# Fitting a minibinder to a DUF3791 protein from Erysipelothrix

How does a helix grip a surface that is part grease and part hydrogen-bonding groups? This site, on a DUF3791 domain-containing protein from Erysipelothrix, posed that problem. Its strands carried the rings of Tyr4 and Phe21 alongside the hydroxyls of Ser6, Thr19 and Thr26. A loop supplied Phe10 and Pro11, and a helix added positively charged Lys64 and Arg67.

The target sequence: MEWYMSVGSFPDREDLVATIFYQSKTIVEVSQENGFFEVCFYENDNKSYPLDEVLEMLDKAKKKLYRLRLDDK

The starting binder, 94 residues long: SKKVKKEIKELAEEILEGALKKKTSKDVEKIAEKIMKENPKLAKKILKSEELRQIFLENMIKLVKEYEKELSEEQQDGLLHFGNMIALGRYPSQ

Folding the sequences together gives this model.
Amino acid sequence: MEWYMSVGSFPDREDLVATIFYQSKTIVEVSQENGFFEVCFYENDNKSYPLDEVLEMLDKAKKKLYRLRLDDK
Amino acid sequence: SKKVKKEIKELAEEILEGALKKKTSKDVEKIAEKIMKENPKLAKKILKSEELRQIFLENMIKLVKEYEKELSEEQQDGLLHFGNMIALGRYPSQ
Repeated sequence: MEWYMSVGSFPDREDLVATIFYQSKTIVEVSQENGFFEVCFYENDNKSYPLDEVLEMLDKAKKKLYRLRLDDK
Repeated sequence: SKKVKKEIKELAEEILEGALKKKTSKDVEKIAEKIMKENPKLAKKILKSEELRQIFLENMIKLVKEYEKELSEEQQDGLLHFGNMIALGRYPSQ
């Protein structure tokens, strides 16, 4: 399975953003910019994704963002 | 096109080699940024083309996969985040 995730900051944002990659393409951003967790899906050539794998990656992204936010202070 | 793809692959490999010498994701991003600045003509080509930016990201992910056992979590994070910033055109280039 070719899922990858990174967390980092962008110059135009105040909070960390988690990015999820599938088959070498950026597919999802998870952020907290508006005071709650949001997902933004990118348009790409993939038409569907395995549901449980998506849920797992989204959960991992949330947990990592939460952990890093606690450590950032 | 094929020559540019080879140049992009070699650039990503240089960034990977630099990343292996760093401990934190921020230091990985800094060395990646330095290496991009040392290759300004190629960097400009990549940043001006959505296709080439995506190819750069694909190379970074491929290298992270290939070197997964040698890279720490922090190193992988920095490489993937840098590649993504380039791909999205959000890199604060100078």

All structures and binding effects here were computed predictions, and none was measured. Each mutant was made from the current lead, meaning the best design so far, and compared with it. Mutations were always in the binder, which met the target mainly through its fourth and fifth helices.

## The strands and their flanking loops

With phenylalanine in place of Asp77 and tyrosine in place of Leu80, both in helix 5, predicted binding was much poorer. Asp77 had formed a salt bridge with the target's Lys64 and a hydrogen bond to its Val7 backbone, neither of which a phenyl ring can supply. Leu80 had rested against the target's Tyr4 and Phe21. The mutant could not be placed reliably, and either mutation might have been responsible.

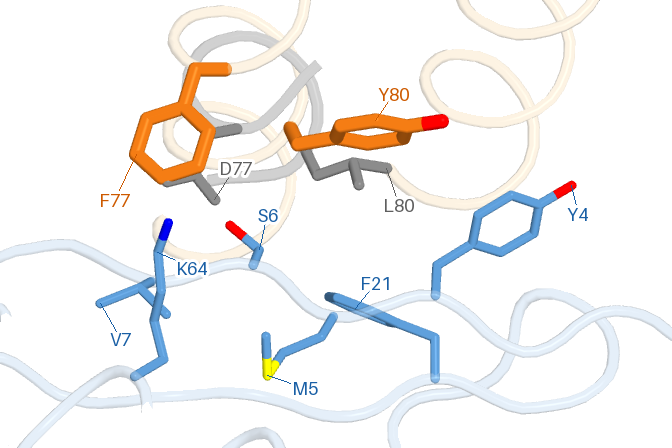
Phenylalanine in place of Asp77 and tyrosine in place of Leu80 near the target's Tyr4, Val7, Phe21 and Lys64, with old side chains gray, new ones orange and target residues blue. Throughout, dashed lines are the polar contacts of just the one model drawn; a bond that most other predictions lack is treated as absent in the text.

Once proline stood in place of Glu58 and phenylalanine in place of Met85, binding was presumably enhanced, and this mutant became the current lead. Pro58, in helix 4, kept the contact with the target's Ser24, while Phe85, in helix 5, kept those with its Phe10 and Pro11. An aromatic ring may have suited that nonpolar loop, though the credit could not be divided. Elsewhere, the binder's Asp77 lost its backbone hydrogen bond and its Arg90 drew back from the target's Phe10 and Arg13.

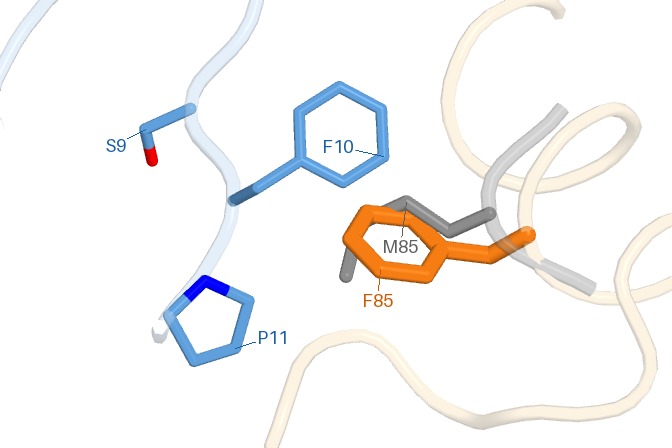
Phenylalanine in place of Met85, beside the target's Ser9, Phe10 and Pro11.

Valine in place of Leu57, together with phenylalanine in place of Leu80, was likely very detrimental to binding, and no dependable complex emerged. Both leucines had touched the target's Phe21, Leu57 from helix 4, and Leu80 had also reached its Tyr4 and Ser6. The mutations kept the nonpolar character, which suggested that shape mattered at one or both positions.

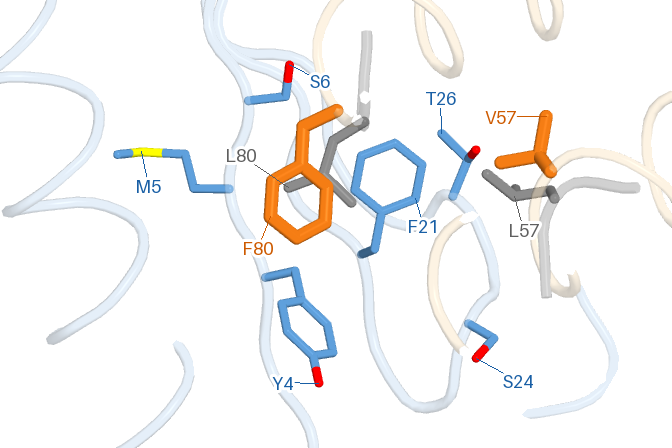
Valine in place of Leu57 and phenylalanine in place of Leu80, near the target's Tyr4, Ser6 and Phe21.

Binding after lysine in place of Glu68, histidine in place of Asn84 and aspartate in place of Ser93 was predicted to fall. Position 68 stayed clear of the target, and position 93 only grazed its Pro11. In helix 5, Asn84 had touched the target's Phe21 and hydrogen-bonded to its Thr26. Histidine kept both and added the target's Thr19, Tyr42 and a hydrogen bond to Glu29, so the contacts did not explain the decline.

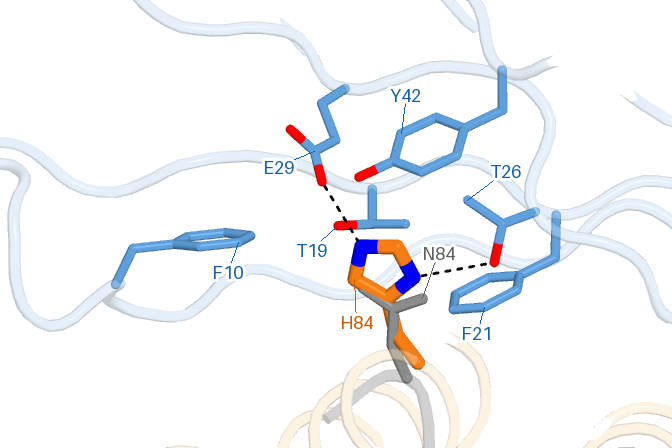
Histidine in place of Asn84, among the target's Thr19, Phe21, Thr26, Glu29 and Tyr42.

## Around Phe21 and Ser24

When the binder acquired lysine in place of Leu57 and alanine in place of Glu68, the modelled complex was far less stable, with no trustworthy arrangement. Glu68 had made no lasting contact, so suspicion fell on position 57, where a charged side chain replaced a nonpolar partner of the target's Phe21.

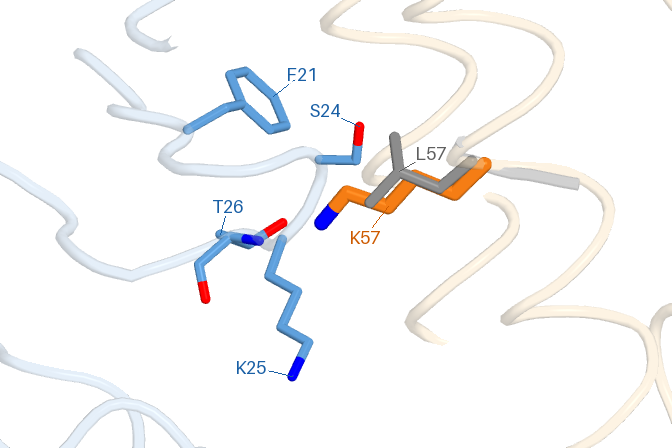
Lysine in place of Leu57, laid onto the earlier design's pose near the target's Phe21, Ser24, Lys25 and Thr26.

Glutamate in place of Leu80, on its own, sharply weakened predicted binding and left the binder's placement uncertain. Leucine had covered the target's Tyr4, Ser6 and Phe21, where a carboxylate would probably shed water without finding an opposite charge. Taken with the aromatic mutants, this suggested that the spot favored a medium-sized aliphatic side chain.

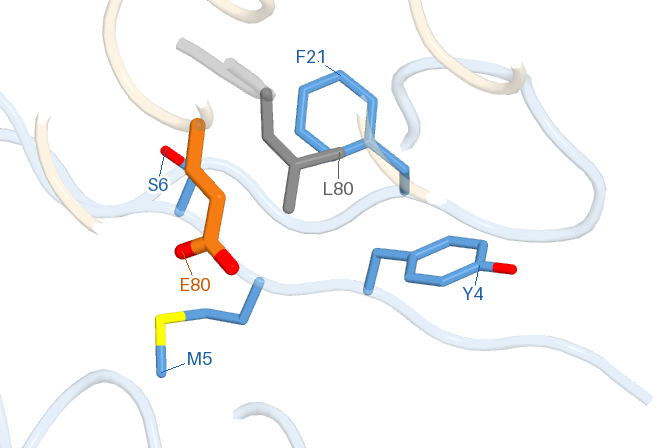
Glutamate in place of Leu80, facing the target's Tyr4, Ser6 and Phe21.

If tyrosine went in place of Pro58 and aspartate in place of Pro92, binding was likely to be much poorer. Pro58 had sat against the target's Ser24, while Pro92, in the binder's tail, had only brushed its Pro11. Added bulk or the loss of proline's rigidity could have mattered, but there was no credible complex to inspect.

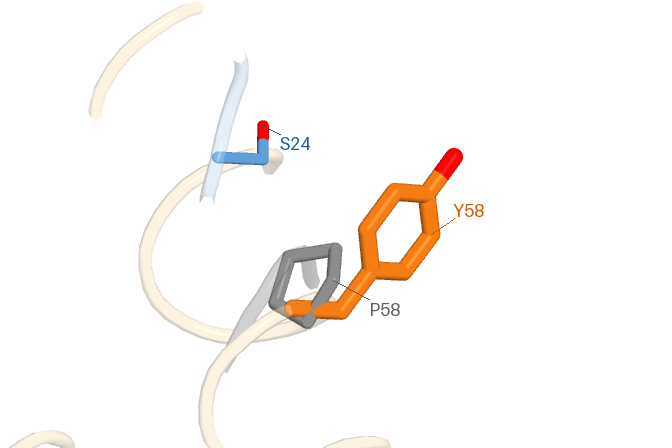
Tyrosine in place of Pro58, next to the target's Ser24.

## From Tyr4 to the Phe10 loop

With asparagine in place of His81, in helix 5, binding was presumably stronger, and the mutation joined the current lead. Histidine had leaned on the target's Gly8 and Phe10 and hydrogen-bonded to its Ser9 backbone. Asparagine instead bonded to the target's Ser6 and Val7 backbone. A compact amide, able to both donate and accept hydrogen bonds, seemed well matched to this strand. The binder's Asp77 also settled against the target's Ser6, and its Asn84 against the target's Thr26.

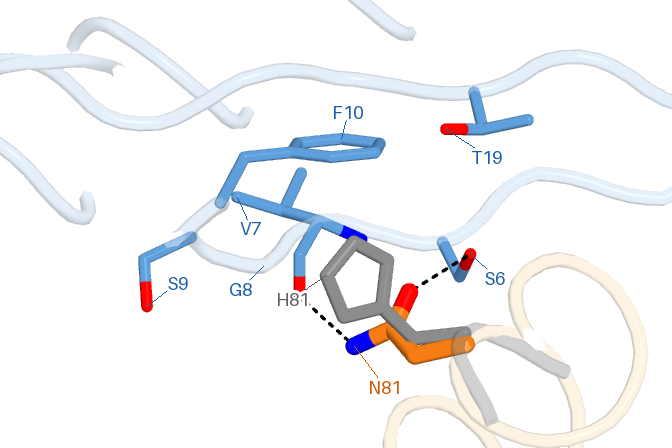
Asparagine in place of His81, alongside the target's strand and loop from Ser6 to Phe10.

Glutamate in place of Lys5, with arginine in place of Lys65, was likely neutral for binding, and neither was kept. Position 5, in helix 1, lay away from the interface. In helix 4, Lys65 had rested on the target's Tyr4, whereas arginine kept the charge but only skimmed that residue and the target's Met1.

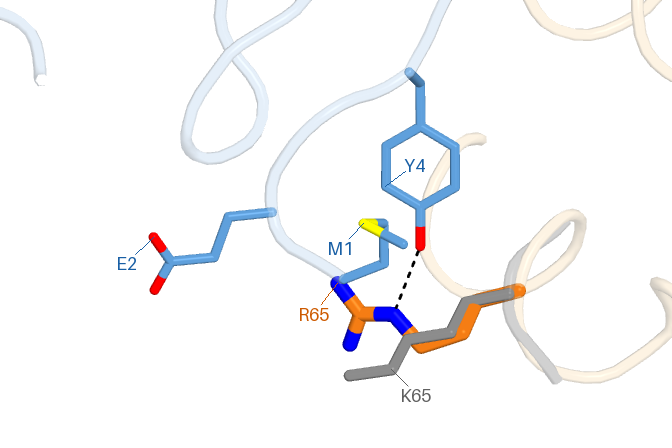
Arginine in place of Lys65, near the target's Met1, Glu2 and Tyr4.

Predicted binding after arginine in place of Asn81 and isoleucine in place of Arg90 dropped steeply, and the complex became ill-defined. Arginine was plausibly too long to reproduce asparagine's bonds to the target's Ser6 and Val7. Arg90, in the tail, had only lightly touched the target's Phe10, Pro11 and Asp12, but its removal may have contributed too.

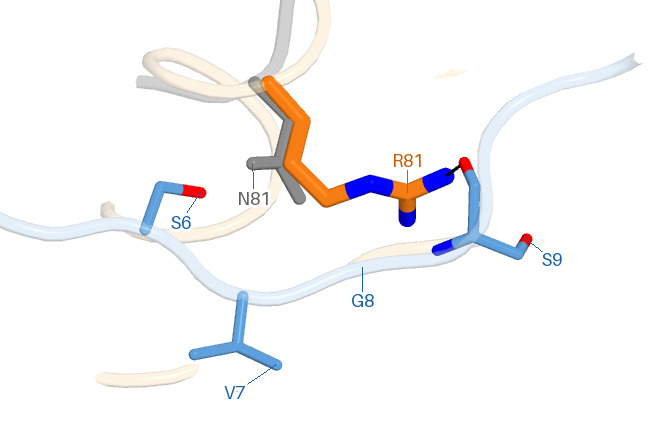
Arginine in place of Asn81, by the target's Ser6, Val7, Gly8 and Ser9.

Given methionine in place of Arg90 as its only mutation, the binder was expected to form a less stable complex. Methionine lay more closely on the target's Phe10 and Pro11, but the binder's Phe85 lost contact with that proline, and its Lys26 lost a hydrogen bond to the target's Ser9. A nonpolar side chain here may have displaced useful neighbors, besides removing a positive charge near the target's Asp12.

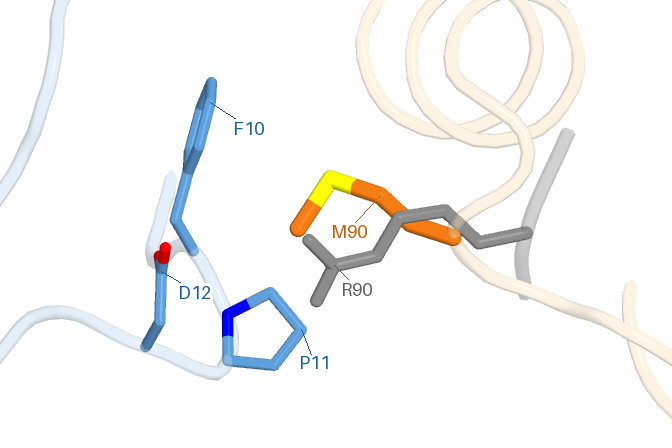
Methionine in place of Arg90, beside the target's Phe10, Pro11 and Asp12.

Methionine in place of Leu57, plus histidine in place of Asn81, weakened modelled binding. Met57 kept leucine's contact with the target's Phe21 but not the one with its Lys25. His81 returned to its old partners, giving up the bonds to the target's Ser6 and Val7, although the binder's Asp77 recovered its own bond to Val7. This agreed with the earlier preference for asparagine, while leaving methionine's share unclear.

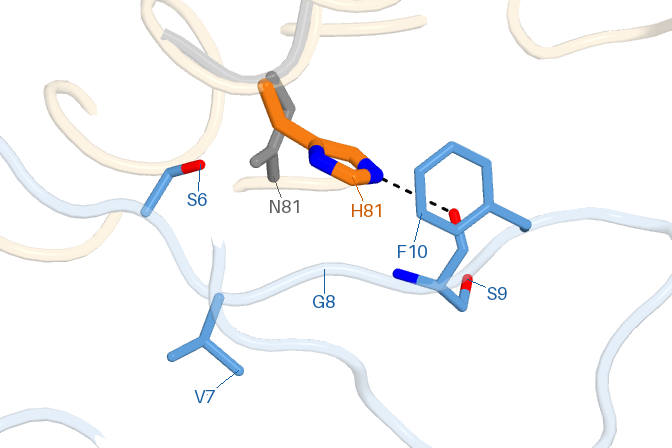
Histidine in place of Asn81, along the target's residues Ser6 to Phe10.

If asparagine was put in place of Leu57 and leucine in place of Phe85, binding was likely to be far poorer, and no convincing fit was found. Leu57 had met the target's Phe21 and Lys25, and Phe85 its Phe10 and Pro11. Both mutations reduced the nonpolar surface on offer, a possible reason for the loss.

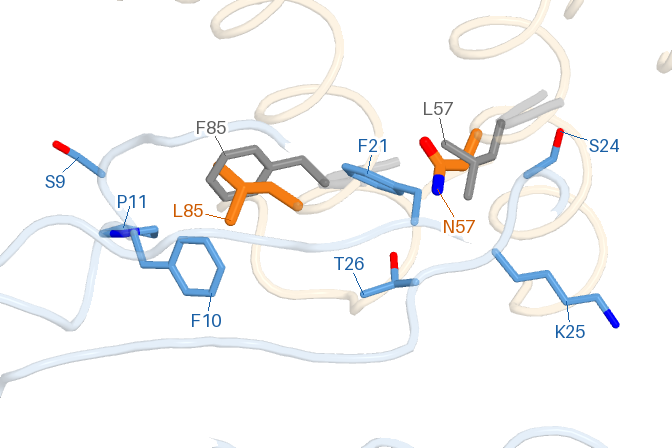
Asparagine in place of Leu57 and leucine in place of Phe85, near the target's Phe10, Pro11, Phe21 and Lys25.

## The rim and the binder's outer surface

With glutamate in place of Lys62, arginine in place of Lys65 and methionine in place of Glu74, binding was presumably enhanced, and all three were carried forward. Position 62 in helix 4 and position 74 in helix 5 had no persistent target contact before or after. Arg65 lay on the target's Tyr4, just as lysine had, and had already appeared in a neutral mutant. The contacts offered no clear explanation.

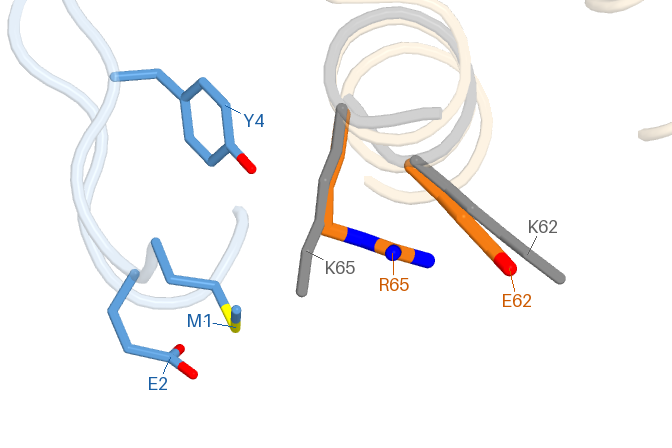
Glutamate in place of Lys62 and arginine in place of Lys65, with the target's Met1, Glu2 and Tyr4.

Lysine in place of Glu14 and lysine in place of Glu51 were together likely detrimental to binding. Neither position, in helices 1 and 4 respectively, held a target contact in either design. The shift toward positive charge may have acted at a distance or on the binder's own fold.

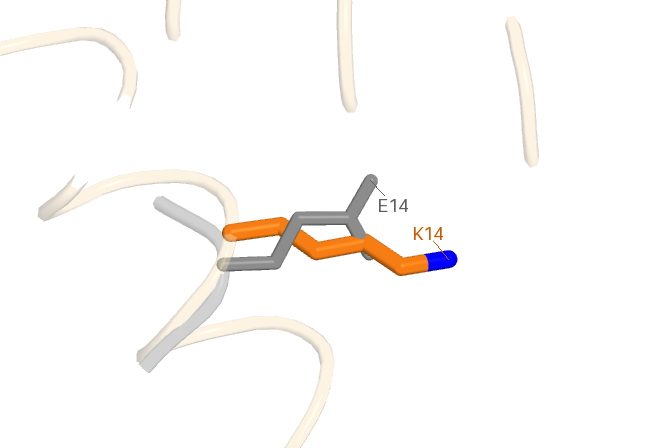
Lysine in place of Glu14, with no target residue near enough to draw.

Binding after lysine in place of Glu10 and asparagine in place of Leu88 was predicted to improve, and both were kept. Position 10, in helix 1, remained off the interface. In helix 5, Leu88 had been only loosely touching the target's Phe10 and Tyr42. Asparagine settled against Tyr42 and hydrogen-bonded to the target's Thr26, a plausible but unisolated source of the gain. The binder's Arg90 now lay on the target's Phe10 and formed a salt bridge with its Asp12, despite nearing its Arg13. Meanwhile, the binder's Arg65 and Phe85 lost their close contacts.

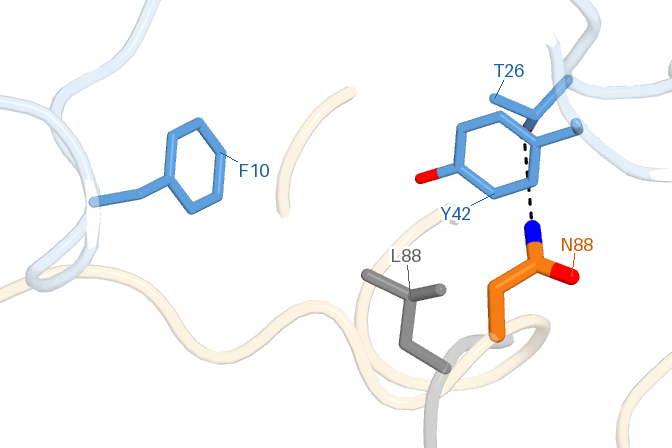
Asparagine in place of Leu88, among the target's Phe10, Thr26 and Tyr42.

## The whole interface

That mutant was the best overall, with a confidently modelled interface and far better predicted binding than the start. It carried the new residues Lys10, Pro58, Glu62, Arg65, Met74, Asn81, Phe85 and Asn88.

The final sequence: SKKVKKEIKKLAEEILEGALKKKTSKDVEKIAEKIMKENPKLAKKILKSEELRQIFLPNMIELVREYEKELSEMQQDGLLNFGNFIANGRYPSQ

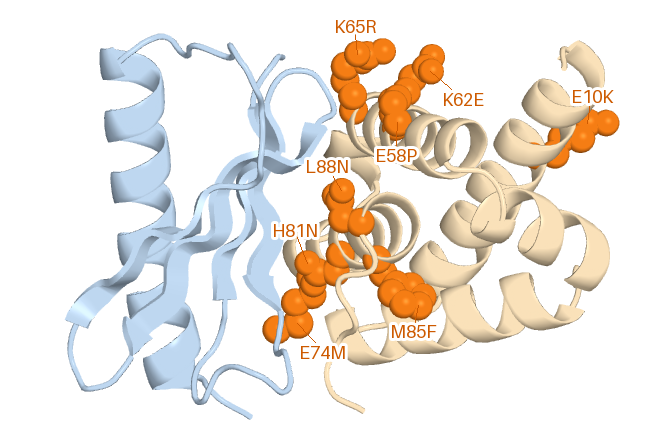
The whole final complex, with the target pale blue, the binder pale orange and side chains that differ from the start as orange spheres.

The predictions favored a binder that matched this surface patch by patch. Aliphatic Leu57, Ile61, Val64 and Leu80 covered the target's Tyr4 and Phe21, with compact Pro58 against its Ser24. Small amides suited the polar positions: Asn81 bonded to the target's Ser6 and Val7 backbone, Asn84 to its Thr26 and Tyr42, and Asn88 to its Thr26. Acidic Glu73 and Asp77 paired with the target's Lys64, and Glu73 also with its Arg67. In the tail, Arg90 bridged to the target's Asp12 and Glu29, while Pro92 and Ser93 lay along its Phe10 loop.

The clearest things to avoid, each predicted to weaken binding when tried alone, were a negative charge at binder position 80, histidine rather than asparagine at 81, and methionine at 90. Replacing Leu57, or putting rings at 58, 77, 80 or 84, also fared badly, though always alongside other mutations. Overall, the predictions favored leucine-sized side chains over the target's Tyr4 and Phe21, short amides at its hydroxyls, and complementary charges at the edges.